Reshaping a nanobody against an Armatimonas protein

The target is a putative nuclease with a TOPRIM domain from Armatimonas, and the sequence used here may be just one domain of it.

Target sequence: MNATQTRRFQDLHLRHVQGEVLSADDFAFYQTTLAELDAQELSEVRAHQGGVELRIQELEAELSRLQERGSQLREQLSQLRQAPQVHTA

The site is a mostly helical surface that mixes hydrophobic, polar and charged side chains. The binder is a 117-residue nanobody with three binding loops, CDR1, CDR2 and CDR3, numbered sequentially along the chain.

Starting nanobody: QVQLVESGGGLVQSGDSLRLSCTASGRTLGIRIMGWYRQAPGKRRELVADIFGRRITIYADSVKGRFTISRDNTKDTVYLQMNSLKPEDTAVYYCNARFGFSPTDYWGKGTQVTVSS

This is the structural model for those sequences.
Amino acid sequence: MNATQTRRFQDLHLRHVQGEVLSADDFAFYQTTLAELDAQELSEVRAHQGGVELRIQELEAELSRLQERGSQLREQLSQLRQAPQVHTA
Amino acid sequence: QVQLVESGGGLVQSGDSLRLSCTASGRTLGIRIMGWYRQAPGKRRELVADIFGRRITIYADSVKGRFTISRDNTKDTVYLQMNSLKPEDTAVYYCNARFGFSPTDYWGKGTQVTVSS
């Protein structure tokens, strides 16, 4: 969006939030520009959120691996101590 | 779902500066627009400044050149630097946050700014 379009949007936004009824042409430009700005921000949020989701998946996989190892170690300890134990919750 | 907390208001003299801050907490991912509105006694609430993302700023004519809105890198905190304050700037200043085109706005409780002559 060029400098002229940015200034027009800024003017229209101010007039709109002050309660002015915009002309059909002005309102169409205003809505189109808002949609473009929102799409740009959503793209950045999705990219950031996508990176966060990937990191969450990595950490969940690591947690699962560590939990499995801990279970294996607990079973090994139980077998080394004495006769079979009753499993407890 | 989102709470807005303003700070930085107070009593100052004409010509002084103040810096307001507003911090959003809760489910803040996706806030697109943050801004400041003010309401003086007996008047309607009016826009002071809006910021879209971190780049596009809009100011009321009465504050252009004197006030500056900015937003931090996390986009959860917005600031209003108010320079060359005048008695007509006296009002309760409210922080506003909005998710894109959502019909639901979130508002802070407001912070009083009083400018004595």

All structures and effects on binding come from computer modelling, and none has been measured. The starting nanobody has no reliable modelled position on the target. Each step makes one or more swaps in the best design so far and is compared with that design. Residues belong to the binder unless identified as the target's.

Problem: What happens when CDR2 takes F52N, T57K and I58L?

Solution: Predicted affinity falls, and the starting design stays. Two side chains become more polar and a third changes its branching, but neither design settles on the target, so no contacts can explain the result.

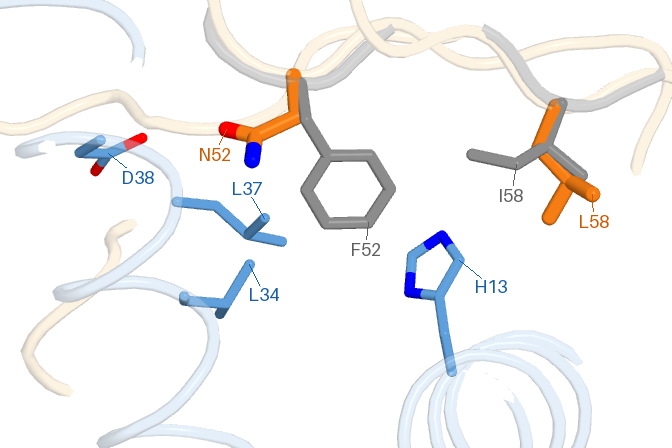
I58L and F52N near target His13, Leu34, Leu37 and Asp38, with old side chains gray, new ones orange and target residues blue. Only one of the repeated predictions is pictured each time, with dashes for its possible hydrogen bonds; the discussion ignores those that don't recur across predictions.

Problem: How does CDR2 respond to F52I, I56P and I58R?

Solution: These swaps are expected to reduce affinity and are dropped. Proline restricts the backbone and arginine puts a charge in place of a hydrophobic group, but without a reliable pose the cause remains open.

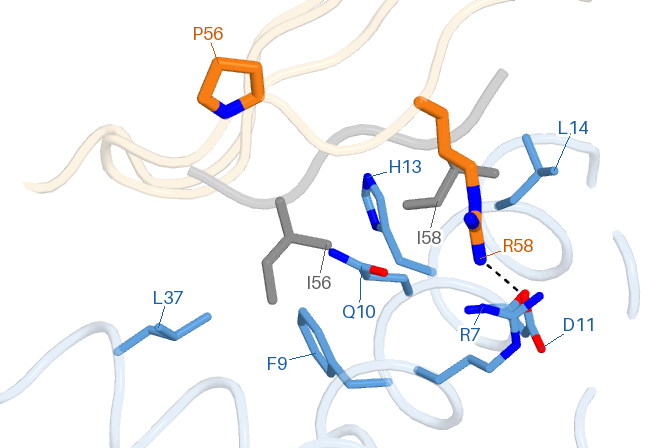
I58R and I56P near target Phe9, Gln10, His13 and Leu14.

Problem: What comes of L29F in CDR1 with G53R and I58V in CDR2?

Solution: Predicted affinity rises, and all three swaps are kept. The nanobody now takes a defined position. Phe29 rests against target Glu44 and Val45, Arg53 forms salt bridges with target Glu41 and Glu44, and Val58 nestles against target Gln10, His13 and Leu14. A positive charge beside acidic residues and a compact hydrophobic group against a helix both make chemical sense, though their contributions cannot be separated.

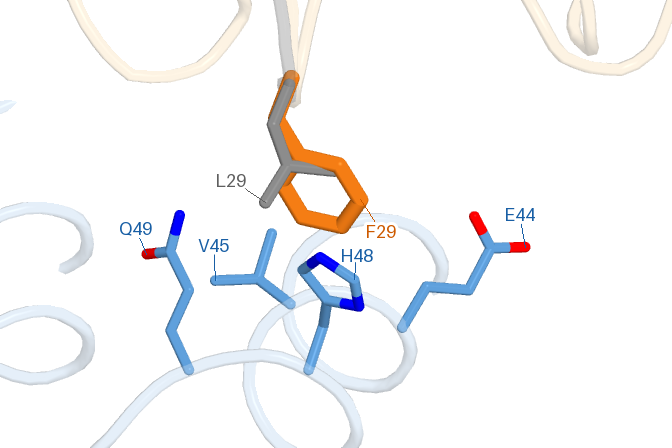
L29F near target Glu44, Val45, His48 and Gln49.

Problem: Does S102T, an added methyl group in CDR3, make a difference?

Solution: Predicted affinity holds about level, so the swap is set aside. Ser102 only grazes target Ser64, and threonine finds no lasting partner. In this pose the position seems to contribute little.

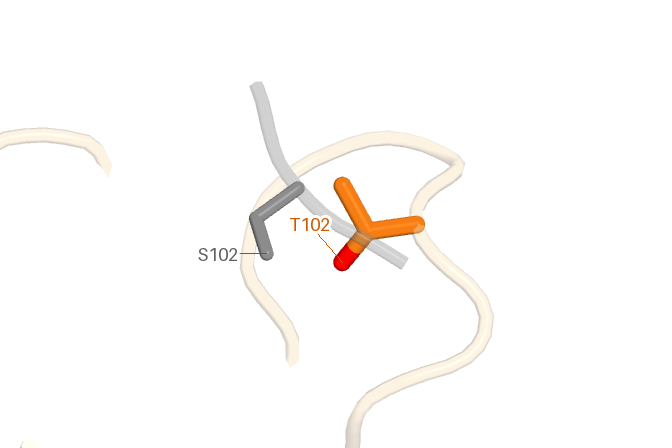
S102T, with no target residue close enough to be drawn.

Problem: What does T57R do in CDR2?

Solution: It is expected to reduce affinity, and Thr57 stays. Both residues hydrogen-bond to target Gln10 through the backbone, so the longer side chain adds nothing there. The pose shifts: Arg55 gains a salt bridge with target Glu44, while Arg53 loses its bridge with target Glu41. That rearrangement may account for the cost.

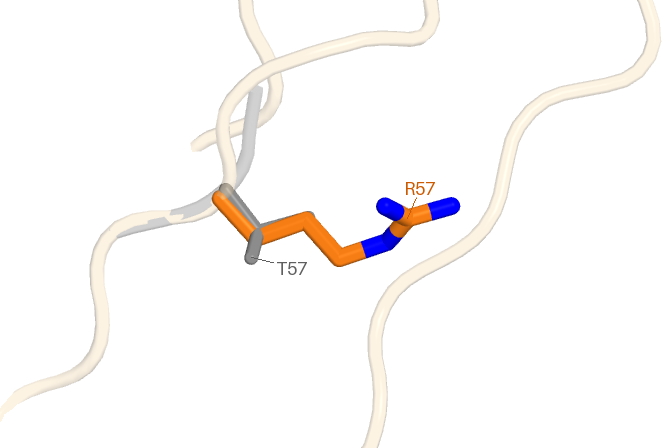
T57R, with no target residue within drawing range.

Problem: How does the design fare with F29D in CDR1 and F101L and P103E in CDR3?

Solution: Affinity is expected to stay much the same, and nothing is carried forward. Asp29 gives up phenylalanine's contacts with target Glu44 and Val45, and Glu103 loses proline's faint touch on target Ser64 and Gln67. As the pose shifts, residue 101 moves from target Gln57 to target Tyr30, Gln31 and Leu34. Arg53 and Arg55 gain salt bridges with target Asp38 and Glu44, respectively. Gains and losses may cancel.

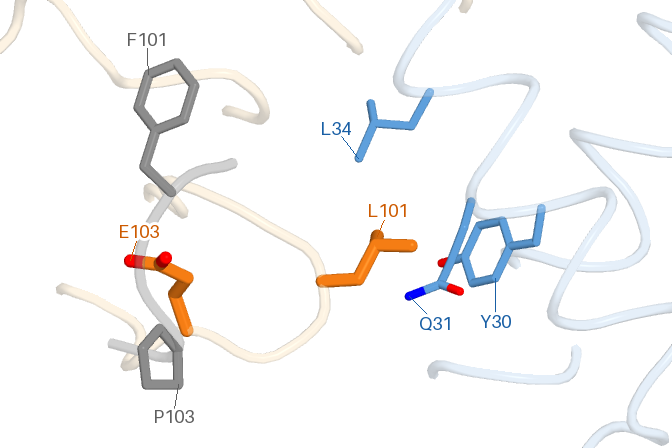
F101L and P103E near target Tyr30, Gln31 and Leu34.

Problem: What follows from V58M in CDR2 with G100S and F101Y in CDR3?

Solution: Predicted affinity falls sharply, and the swaps are discarded. No dependable pose remains. Every replacement is larger, so crowding is plausible, whether where Val58 meets target His13 and Leu14, where Gly100 skims target Asp38 and Ala61, or where Phe101 meets target Gln57.

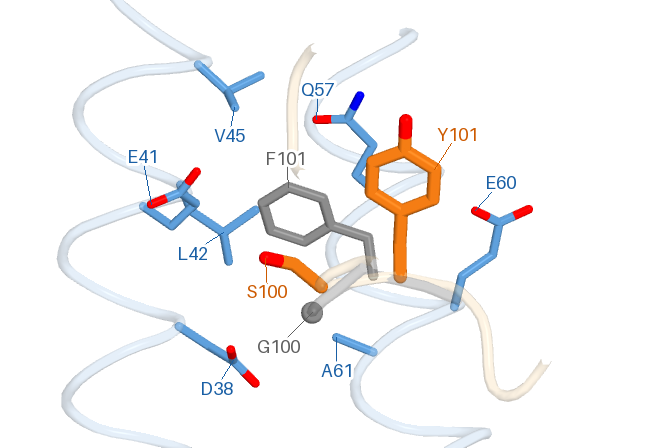
F101Y and G100S near target Asp38, Gln57, Glu60 and Ala61.

Problem: What about R54S in CDR2 with F101L and S102T in CDR3?

Solution: This combination is expected to enhance affinity and becomes the best design so far. Ser54 trades arginine's hydrogen bond to target Gln40 for a light touch on target Leu37. Leu101 leaves target Gln57 for target Tyr30, Gln31 and Leu34, a largely hydrophobic patch that suits leucine. Thr102 now hydrogen-bonds to target Glu68. Since S102T alone changed little, any benefit from it probably depends on the accompanying swaps.

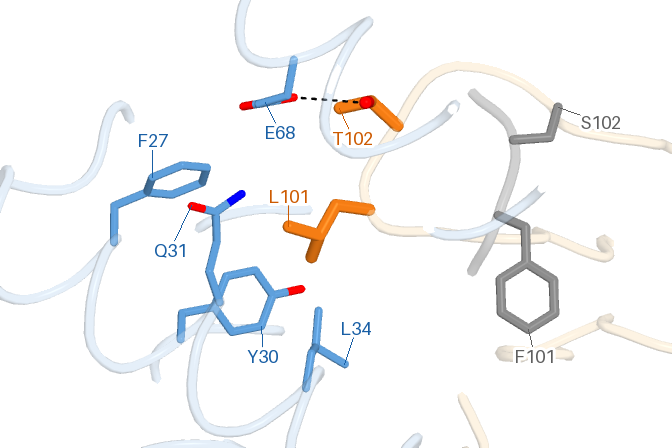
F101L and S102T near target Phe27, Tyr30, Leu34 and Glu68.

Problem: What is the effect of R32K in CDR1, D50N in CDR2 and L101S in CDR3?

Solution: A large fall in affinity is predicted, and none is kept. The defined pose disappears, and with it Arg32's salt bridge to target Asp38, Asp50's hydrogen bond to target His13 and Leu101's hydrophobic contacts. Lysine keeps the charge but changes its geometry, asparagine removes a charge, and serine is small and polar. Any of these could be responsible.

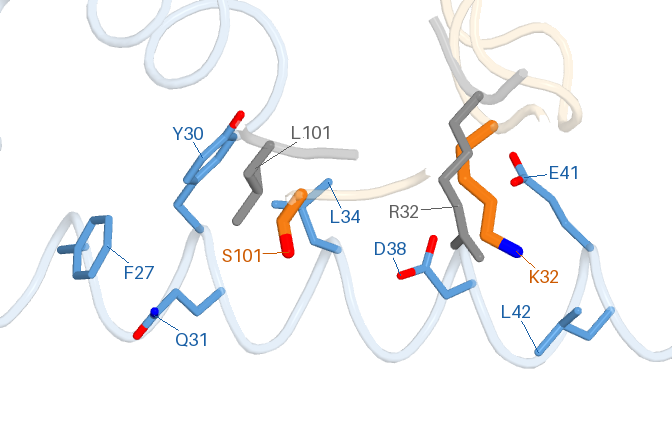
L101S and R32K near target Tyr30, Leu34, Asp38 and Glu41.

Problem: Where do I56P in CDR2 and F99I and L101V in CDR3 lead?

Solution: They are expected to reduce affinity greatly and are left behind. The model no longer places the binder reliably. Ile56 had lain against target Phe9, Gln10 and Leu37, where proline could distort the loop, and valine may fall short of target Tyr30 and Leu34. Phe99 had only brushed target Glu60, making it a less obvious suspect.

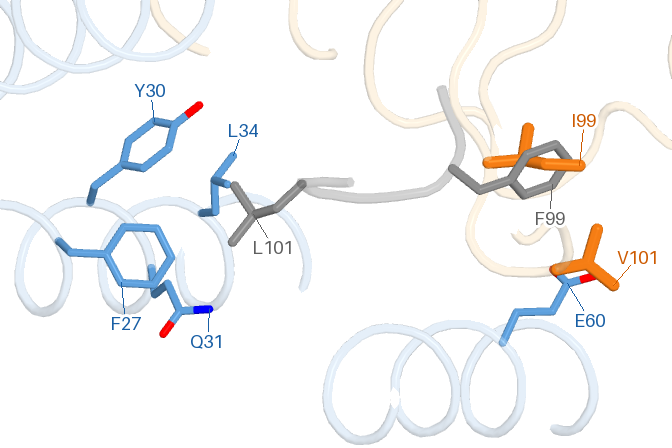
L101V and F99I near target Phe27, Tyr30, Leu34 and Glu60.

Problem: What if each loop takes one swap, I33A in CDR1, V58D in CDR2 and L101V in CDR3?

Solution: Predicted affinity drops steeply, so the best design so far stands. Again there is no settled pose. Alanine trims a side chain that just reaches target His13, aspartate brings charge to Val58's place beside target Leu14, and valine shortens Leu101. Lost hydrophobic contact is a reasonable inference.

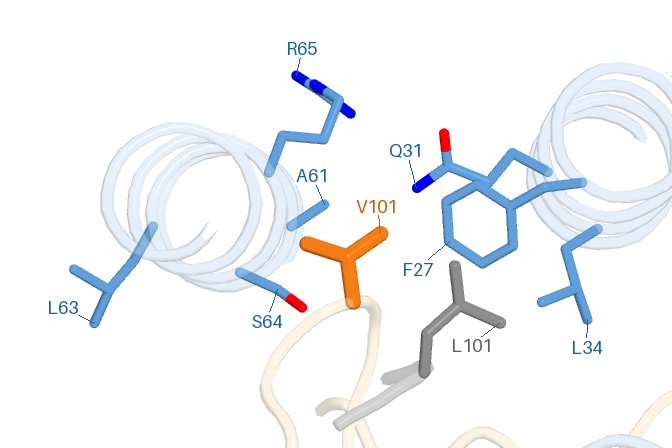
L101V near target Phe27, Gln31, Leu34 and Ser64.

Problem: How do F52S and I56L in CDR2 work out with P103T in CDR3?

Solution: Affinity is expected to fall a long way, and the swaps are dropped. The binder loses its defined position. Serine probably cannot replace Phe52 against target Phe9, His13 and Leu34. Leucine also alters the shape of Ile56 beside target Phe9, and threonine loosens the backbone where Pro103 meets target Gln67, so the blame cannot be assigned.

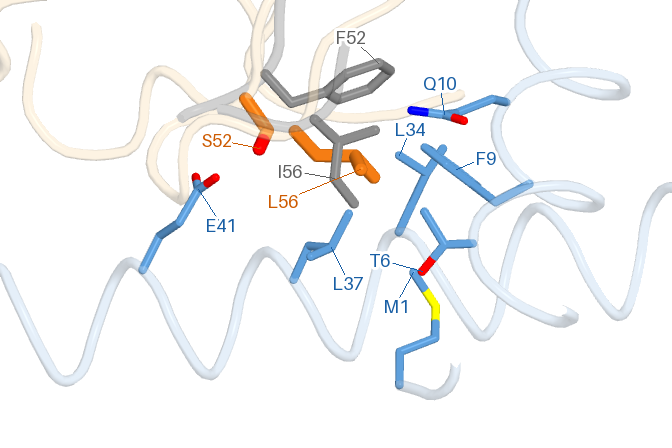
I56L and F52S near target Phe9, Gln10, Leu34 and Leu37.

Problem: What results from R27F in CDR1, T57N in CDR2 and F99H in CDR3?

Solution: Predicted affinity falls, and these are not retained. Asn57 preserves the backbone hydrogen bond to target Gln10. Residue 27 loses faint contacts with target Ile56 and Glu60, and residue 99 also slips away from that glutamate. Leu101 and Pro103 lose contact with target Gln31 and Gln67, respectively, suggesting a less snug CDR3.

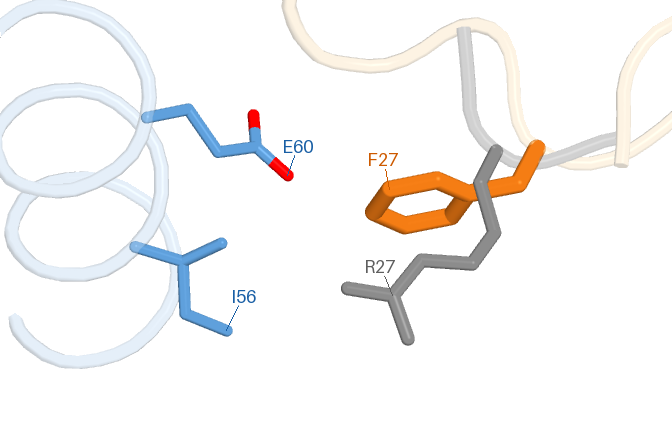
R27F near target Ile56 and Glu60.

Problem: What changes with P103Y in CDR3?

Solution: Predicted affinity hardly moves, and proline stays. Tyrosine leans on target Gln67 just as proline does, so the larger ring apparently finds nothing more to grip.

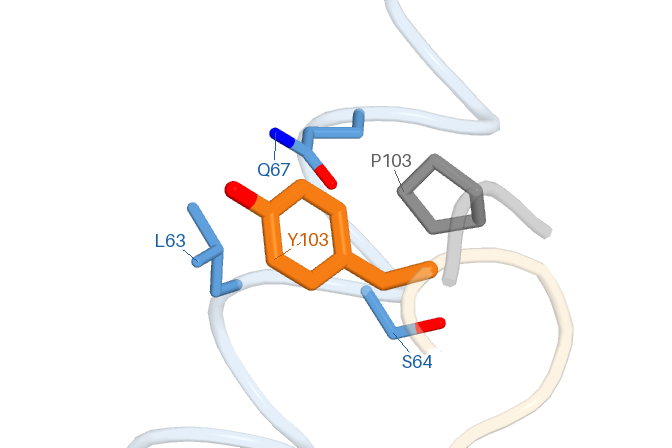
P103Y near target Leu63, Ser64 and Gln67.

Problem: What does F99D, an acid in place of an aromatic ring, do in CDR3?

Solution: The swap is expected to enhance affinity and is kept. Phe99 scarcely reaches target Glu60, and Asp99 has no steady partner, so direct contacts do not explain the gain. Elsewhere, Arg32 and Ile33 settle against target Leu34 and His13, respectively, Phe29 exchanges target Gln49 and Glu53 for Leu42, and Leu101 leaves target Tyr30. Removing a little-used ring may let the loops seat differently.

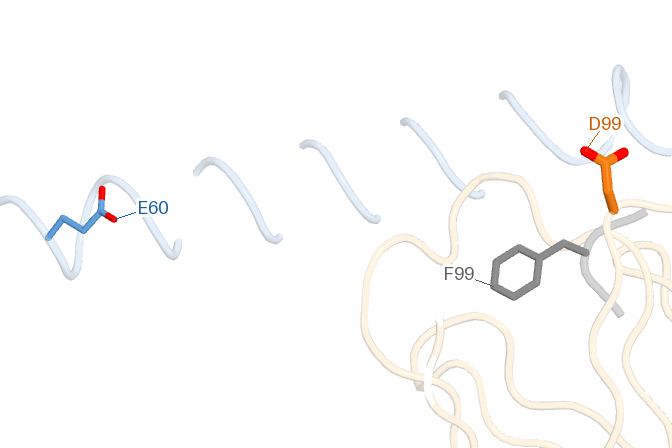
F99D near target Glu60.

Problem: What is the outcome of F52I and R55S in CDR2 with P103E in CDR3?

Solution: Predicted affinity is essentially unchanged, and the set is not adopted. Ile52 keeps target Phe9 and His13 but loses Leu34. Ser55 grazes target Leu37 where arginine had no steady contact, and residue 103 is unengaged before and after. In the shifted pose, Arg53 gains a salt bridge with target Glu41 and Ile56 reaches target Met1, perhaps offsetting the losses.

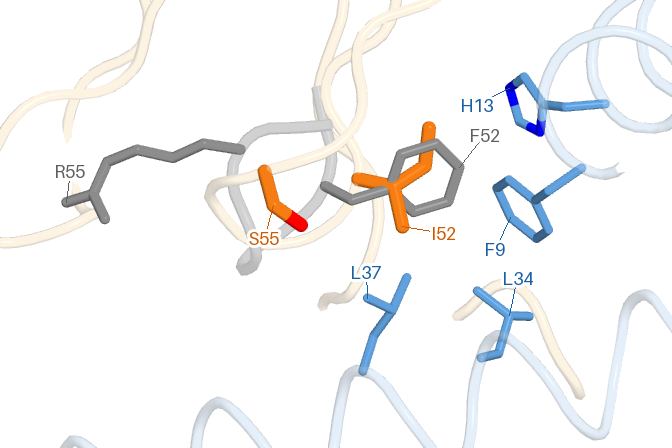
F52I and R55S near target Phe9, His13, Leu34 and Leu37.

Problem: What happens with F52I in CDR2 and P103E and D105G in CDR3?

Solution: Predicted affinity rises, and all three are carried forward. Ile52 again holds target Phe9 and His13 without Leu34, Glu103 skims target Glu68 and Ser71, and residue 105 has no steady contact in either form. The pose shifts, bringing Arg53 and Arg55 against target Leu37 and pairing Arg53 with target Glu41, though Leu101 loses target Leu34. Comparison with the previous step points to keeping Arg55, introducing Gly105, or both.

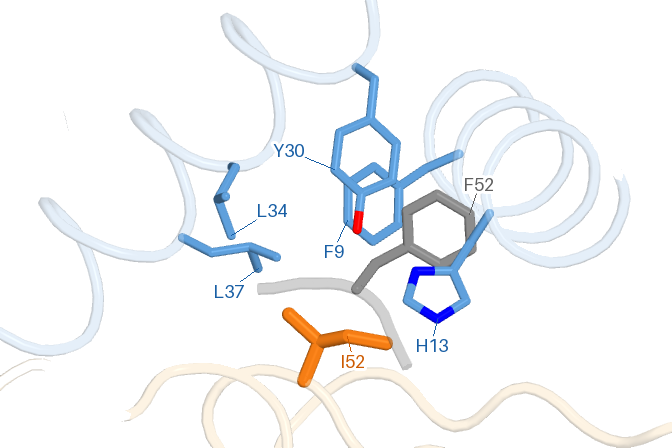
F52I near target Phe9, His13, Tyr30 and Leu34.

Problem: How does the design respond to I56T and Y59Q in CDR2 with T102V in CDR3?

Solution: These are expected to reduce affinity and are dropped. Thr56 keeps target Phe9 and Leu37 but loses Met1 and Gln10, and Gln59 loses tyrosine's slight contact with target Leu14. Val102 lacks threonine's hydroxyl, and both the hydrogen bonding to target Glu68 and the contact with target Phe27 vanish. The pose shifts, breaking Arg32's salt bridge with target Asp38. Several of these losses probably contribute.

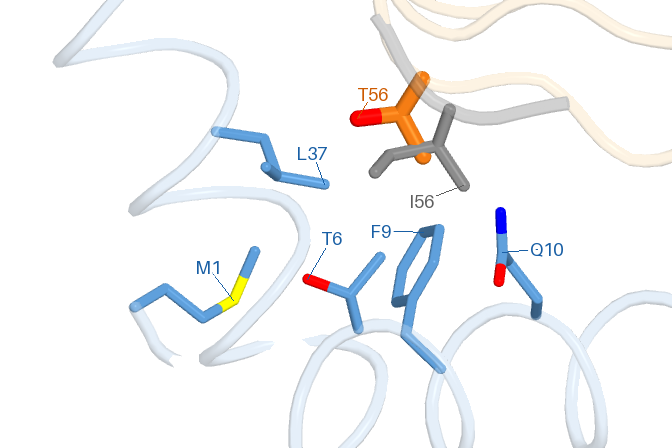
I56T near target Met1, Phe9, Gln10 and Leu37.

The best design overall carries L29F, F52I, G53R, R54S, I58V, F99D, F101L, S102T, P103E and D105G. Its predicted affinity is far above that of the start, and its modelled interface is well defined.

Final nanobody: QVQLVESGGGLVQSGDSLRLSCTASGRTFGIRIMGWYRQAPGKRRELVADIIRSRITVYADSVKGRFTISRDNTKDTVYLQMNSLKPEDTAVYYCNARDGLTETGYWGKGTQVTVSS

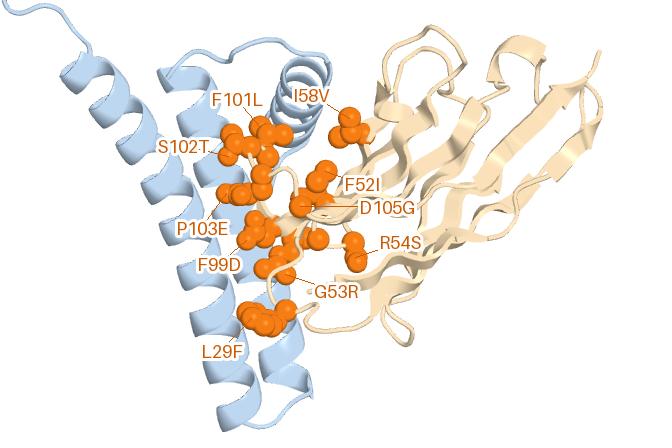
The whole final complex, with the target pale blue, the binder pale orange and side chains that differ from the start as orange spheres.

The predictions favor a hydrophobic CDR2 face, with Ile52, Ile56 and Val58 covering target Phe9, Gln10, His13, Leu14 and Leu37. Phenylalanine also serves at 52. Asp50 hydrogen-bonds to target His13, and the backbone of Thr57 to target Gln10. Arginines at 32, 53 and 55 complement the acidic stretch of target Asp38, Glu41 and Glu44. In CDR3, the models favor leucine at 101, finally against target His13, His16 and Tyr30, threonine at 102 for hydrogen bonding to target Glu68, and aspartate over phenylalanine at 99. Position 103 appears tolerant.

The predictions argue against arginine at 57. More tentatively, since these swaps came in groups, they also disfavor serine or asparagine at 52, replacing Ile56, a longer or charged residue at 58, shrinking Leu101 and removing the hydroxyl at 102.